Scientist: This site on the U8 snoRNA-decapping enzyme from Mizuhopecten yessoensis mixes arginines and lysines with aspartates and nonpolar side chains. How can a nanobody satisfy them all?

The target is: MSETGWGQLAPYENYGRVDDRKEDFLVISYNEATSEKYATHKHASHTMLLARDPRVLWDLYPSRAAILMQMRFDGVIGFPGGLVDPGEDPVEAANREMVEEVGLDLTKHSISKDNHITSFFNARKSLVLHFFGLEVTLGEFCDIERRNLQAPDYGSEVLFYYSIHQDI

The starting nanobody is: EVQLQESGGGLVQAGGSLRLSCAASGRTSSIIGMGWFRQAPGKEREFVAEIILEKGYAYYADSVKGRFTISRDNAKNTVYLQMNSLKPEDTAVYYCAADKSASFFFDYWGQGTQVTVSS

Colleague: It has to pair charges while covering nonpolar surface. Every structure and outcome here comes from a prediction model, with nothing measured in a lab. Numbering runs sequentially along each chain, without an antibody scheme. Each variant is compared with the reference, the best design so far.

Scientist: Is the nanobody variant Tyr59→Thr/Phe105→Gln worth synthesizing for tighter binding?

Colleague: No, it is predicted to bind far worse. In the reference, Tyr59 in CDR2 rests against the target's His41 and Lys42, and Phe105 in CDR3 against its Arg17. The variant has no reliable pose. Losing rings that can lie along basic side chains may explain that.

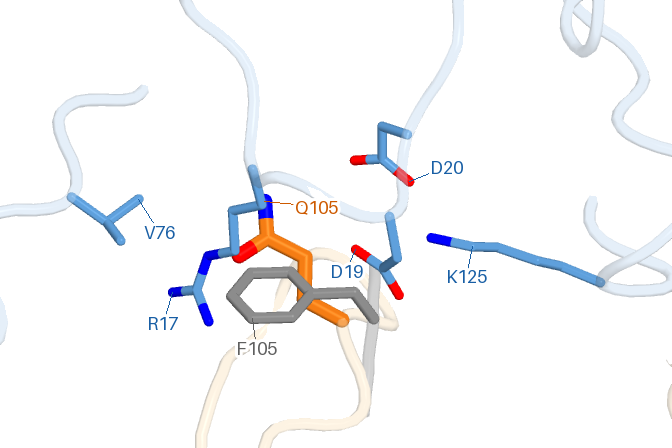
Phe105→Gln laid onto the reference pose near Arg17 and Lys125, with the old side chain gray, the new one orange and target residues blue. Each close-up shows one of several predicted models, with close polar atoms joined by dashes; the description keeps to bonds found in a majority of the models.

Scientist: Does Tyr59→Val/Phe105→Arg outperform the reference?

Colleague: No, it is predicted to underperform badly. The same ring contacts are given up, and again no placement is trustworthy. Valine has little reach, and arginine might repel the target's Arg17.

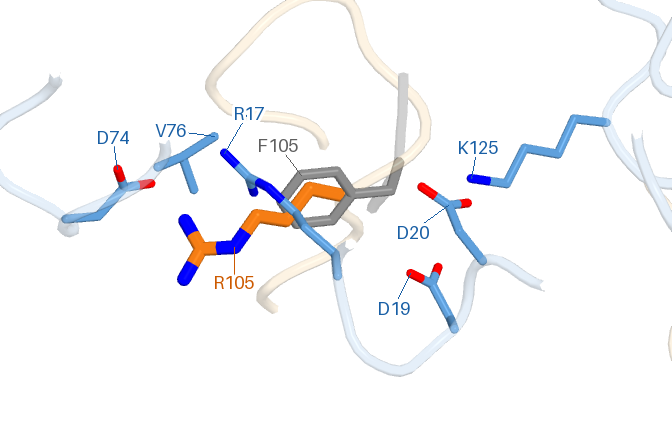
Phe105→Arg laid onto the reference pose near the target's Arg17, Asp19 and Asp20.

Scientist: Should Tyr57→Trp/Phe105→Leu be considered a downgrade?

Colleague: No, computationally it is a lateral move. Tryptophan in CDR2 covers the target's Leu83, Asp85 and Pro86 as tyrosine does, while position 105 trades the target's Arg17 for Gly16. The pose shifts, and the binder's Lys55 loses its salt bridge to Asp85. The reference stands.

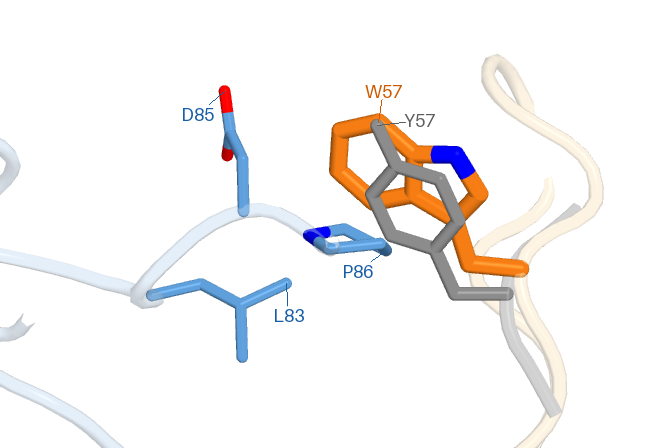
Tyr57→Trp beside the target's Leu83, Asp85 and Pro86.

Scientist: Would Ser103→Asp/Phe105→Leu be worth making?

Colleague: Yes, predicted binding improves, and it becomes the reference. Ser103 in CDR3 only grazes the target, whereas aspartate forms a salt bridge with the target's Arg72. Leu105 keeps the contact with Arg17, and the binder's Phe104 gains one with Leu127. An acid plausibly suits this basic pocket, though neither edit is tested alone.

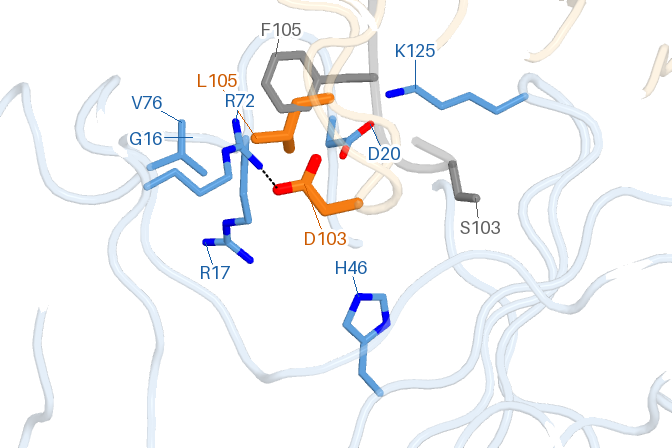
Ser103→Asp and Phe105→Leu with the target's Arg17, His46 and Arg72.

Scientist: Is it fair to say Lys55→Gln/Leu105→Phe beats that reference?

Colleague: No, it is expected to fall far short. Lys55 in CDR2 pairs with the target's Asp85, albeit near the like-charged Arg96, while glutamine finds no lasting partner. Position 105 touches the target's Arg17 either way. The lost bridge may matter, but it also disappears in Tyr57→Trp/Phe105→Leu without a net cost, so the returning phenylalanine could contribute.

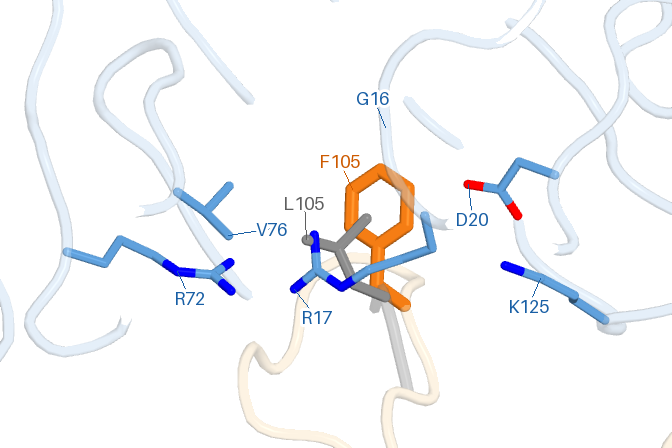
Leu105→Phe near the target's Gly16, Arg17 and Asp20.

Scientist: Is Phe106→Tyr/Asp107→Arg a step down?

Colleague: No, the prediction is about level, and the reference stays. In CDR3, Tyr106 hydrogen-bonds to the target's Lys42 and leans on Lys125, both of which phenylalanine hardly reaches. Position 107 swaps a salt bridge with the target's Arg72 for one with Asp74. However, the binder's Lys100 loses Asp74 and its Leu105 loses Arg17, so gains and losses may cancel.

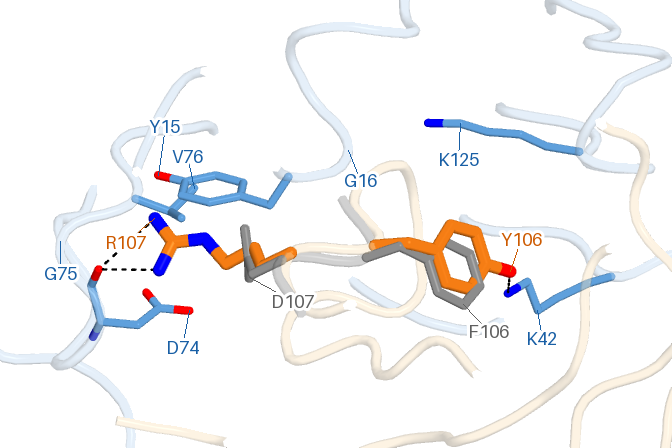
Phe106→Tyr and Asp107→Arg with the target's Lys42, Asp74 and Lys125.

Scientist: Does Lys100→Tyr/Ala102→Ser merit synthesis?

Colleague: Likely yes. It is predicted to bind better and becomes the reference. Position 100 in CDR3 gives up its salt bridge to the target's Asp74, leaving tyrosine only brushing that residue and Arg72. Ala102 sits against the target's Gly82, whereas serine hydrogen-bonds to the backbone of Gly81. The binder's Asp99 also gains a bridge to Lys42. A small hydroxyl seems suited to exposed backbone, but the edits share the credit.

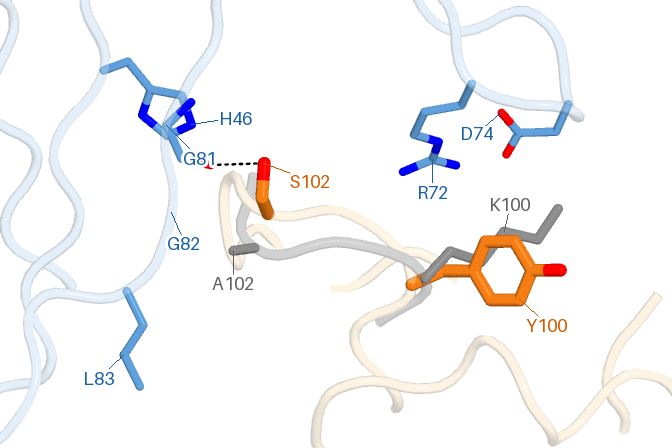
Lys100→Tyr and Ala102→Ser with the target's Arg72, Asp74 and Gly81.

Scientist: Does Tyr100→Asn/Asp107→Thr do better still?

Colleague: No, it underperforms in the prediction. Asn100 turns a faint contact into a hydrogen bond with the target's Asp74, but Thr107 forfeits the salt bridge that Asp107 makes with Arg17 in this reference. The binder's Ser101 also loses Arg17, and its Leu105 loses both Phe25 and a backbone hydrogen bond to Lys125. Those losses apparently outweigh the new bonds.

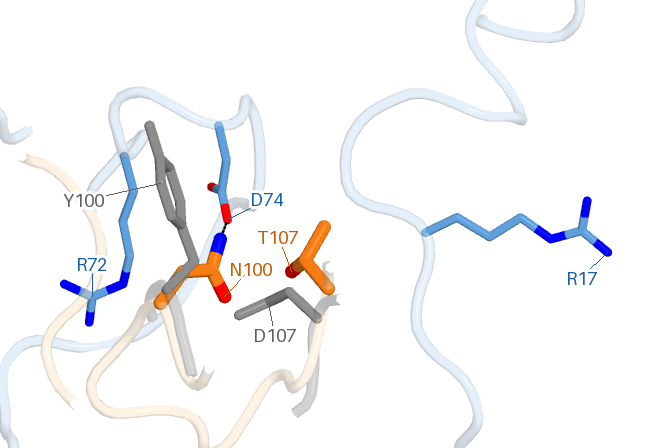
Tyr100→Asn and Asp107→Thr with the target's Arg17, Arg72 and Asp74.

Scientist: Would Tyr100→Val/Ser101→Gly count as a downgrade?

Colleague: Yes, a large predicted one. Position 100 makes little contact before or after, but glycine removes Ser101's hydrogen bond to the target's Arg17. The binder's Leu105 again loses Phe25 and Lys125, and its Asp99 loses Lys42. Glycine's flexibility may unsettle CDR3.

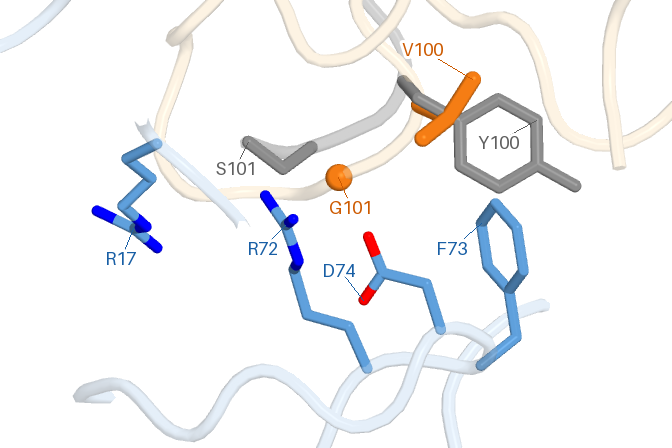
Tyr100→Val and Ser101→Gly near the target's Arg17, Arg72 and Asp74.

Scientist: Is Arg27→Ile/Tyr59→Ser worth synthesizing?

Colleague: No, expected binding is far worse. Arg27 in CDR1 merely skims the target's Phe73, while Tyr59 lies against His41 and Lys42. The variant yields no dependable pose. Every small replacement for Tyr59 so far shares that result, which implicates the missing ring, although each comes with a second edit.

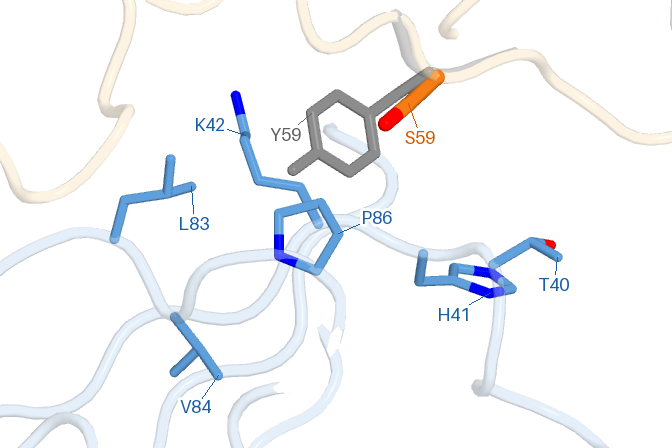
Tyr59→Ser laid onto the reference pose near the target's His41, Lys42 and Leu83.

Scientist: Can we say Tyr57→Asn/Leu105→Tyr outperforms the reference?

Colleague: No, it is modelled as much weaker. Asn57 keeps only the target's Pro86, abandoning Leu83 and Asp85. Tyr105 keeps only Arg17, whereas leucine also reaches the target's Phe25 and Leu127 and bonds through its backbone to Lys125. The pose shifts too. Both edits shed nonpolar contact, so either could be responsible.

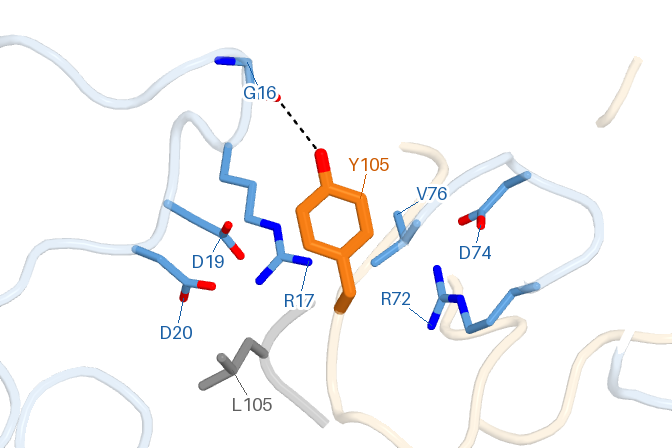
Leu105→Tyr near the target's Gly16, Arg17 and Asp20.

Scientist: Is Ile52→Val/Ser101→Gln a downgrade?

Colleague: Yes, a steep one by prediction. Valine in CDR2 still meets the target's Leu83, as isoleucine does. Gln101 lies against the target's Arg72 instead of hydrogen-bonding to Arg17, and the binder's Leu105 loses its backbone bond to Lys125. Together with the glycine variant, this suggests that position 101 prefers a short hydroxyl side chain.

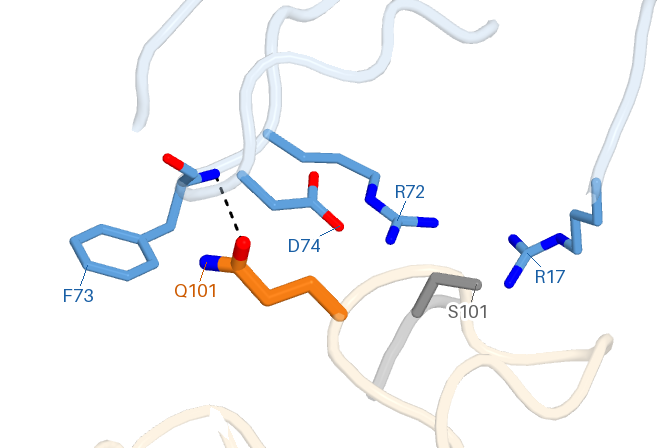
Ser101→Gln near the target's Arg17, Arg72 and Phe73.

Scientist: Would you synthesize Asp99→Asn/Asp103→Tyr?

Colleague: No, it is predicted to bind much worse. Two CDR3 salt bridges disappear: Asp99 with the target's Lys42, and Asp103 with Arg17, its partner in this reference. Asn99 scarcely contacts Lys42. Tyr103 fills the space by the target's Ala44, His46, Gly82 and Leu83, but the pose moves and the binder's Tyr57 loses Leu83. Added packing apparently cannot offset the lost charges and displacement.

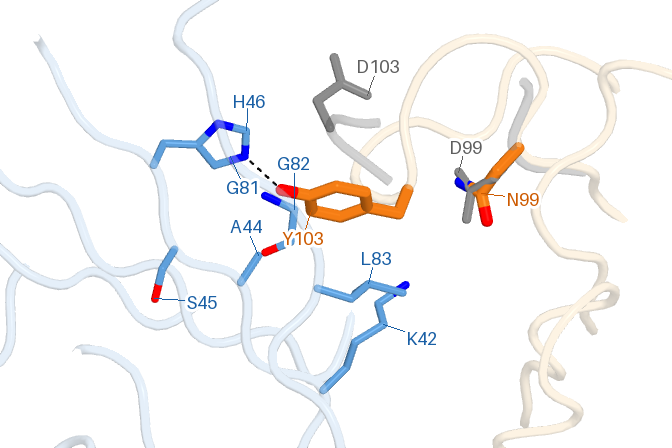
Asp99→Asn and Asp103→Tyr near the target's Lys42, His46 and Leu83, with the old binder laid onto the new pose.

Scientist: Does Glu54→Ser/Phe106→Asn outperform the reference?

Colleague: Yes, it is predicted to, and it becomes the new reference. Position 54 in CDR2 has no stable target contact either way. Asn106 hydrogen-bonds to the target's Lys125, where phenylalanine only rests against it. An amide suits a lysine's charged tip, which may help, but the binder's Asp99 loses Lys42 and its Leu105 loses Leu127, so contacts explain the gain only partly.

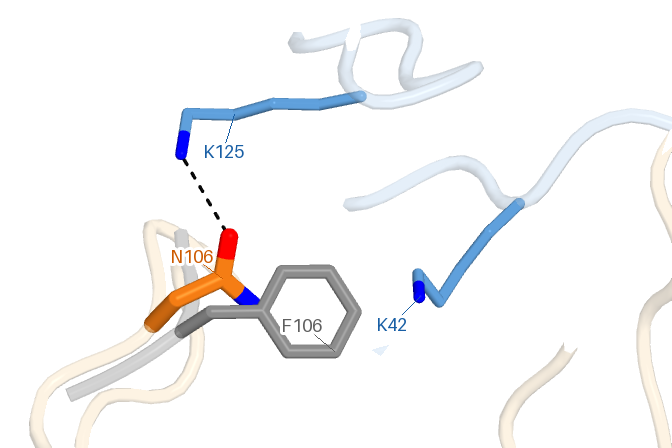
Phe106→Asn with the target's Lys42 and Lys125.

Scientist: Should I regard Ala58→Thr/Tyr100→Val as a downgrade?

Colleague: No, predicted binding is about unchanged, and the reference stays. Position 58 in CDR2 stays clear of the target. Valine largely gives up the packing Tyr100 now has on the target's Arg72 and Phe73, while the binder's Ser101 gains a hydrogen bond to Arg72. This tolerance points to glycine as the likelier problem in Tyr100→Val/Ser101→Gly, although the backgrounds differ.

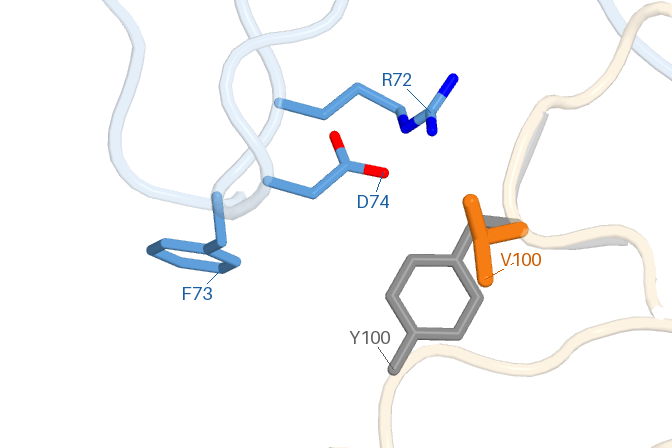
Tyr100→Val beside the target's Arg72, Phe73 and Asp74.

Scientist: Is Tyr59→Trp/Asp103→Gln worth making?

Colleague: No, its predicted binding is far worse. Tryptophan keeps the target's Lys42 and Leu83 but loses His41. Asp103 makes only light contacts in this reference, while glutamine reaches the target's Gly78 and the backbone of Phe79. The binder's Tyr57, Ser102 and Phe104 each lose a contact, so the bulkier residues may disturb their neighbours.

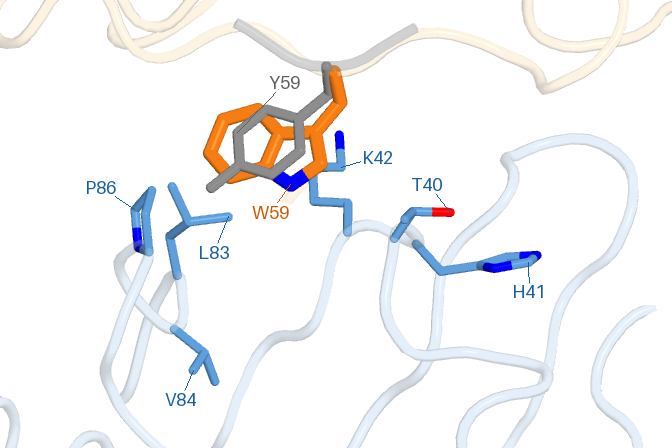
Tyr59→Trp near the target's His41, Lys42 and Leu83.

Scientist: Which design comes out best overall?

Colleague: The one carrying Glu54→Ser/Lys100→Tyr/Ala102→Ser/Ser103→Asp/Phe105→Leu/Phe106→Asn. It is predicted to bind far better than the start, with a confidently modelled interface.

Its sequence is: EVQLQESGGGLVQAGGSLRLSCAASGRTSSIIGMGWFRQAPGKEREFVAEIILSKGYAYYADSVKGRFTISRDNAKNTVYLQMNSLKPEDTAVYYCAADYSSDFLNDYWGQGTQVTVSS

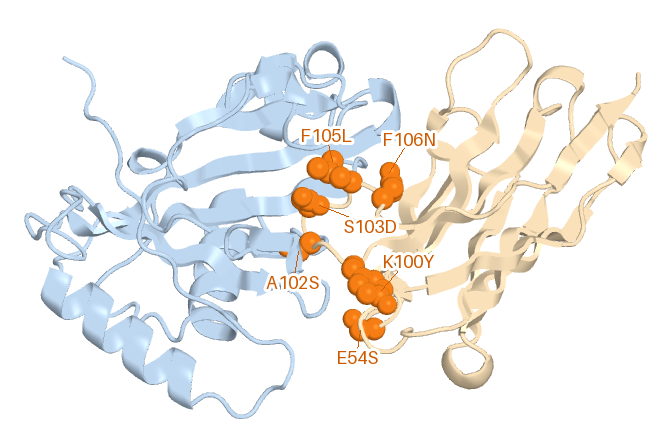
The final complex, with the target pale blue, the binder pale orange and side chains that differ from the start as orange spheres.

Scientist: So what does this target want from a binder?

Colleague: The predictions favor aromatic rings in CDR2: Tyr59 against the target's His41, Lys42 and Leu83, and Tyr57, or perhaps tryptophan, over Leu83, Asp85 and Pro86. Around them, the binder's Glu50 and Lys55 pair with the target's Lys42 and Asp85. The framework contributes too, though no edit tests it: Glu44 pairs with the target's Arg21 and Arg124, and Phe47 bonds backbone to backbone with Arg124.

In CDR3, they favor small polar residues beside a nonpolar pair. That means serine at 101, Ser102 bonding to the target's His46 and Gly81, and aspartate at 103, although its partner varies. Phe104 covers the target's Ala44, Leu83 and Leu127, Leu105 meets Phe25 and Lys125, and Asn106 also bonds to Lys125. Position 100 appears more forgiving.

Since all edits come in pairs, the warnings are inferences. The predictions argue against replacing Tyr59, shrinking Tyr57, putting glycine or glutamine at 101, placing larger neutral residues at 103, or returning a ring to 105.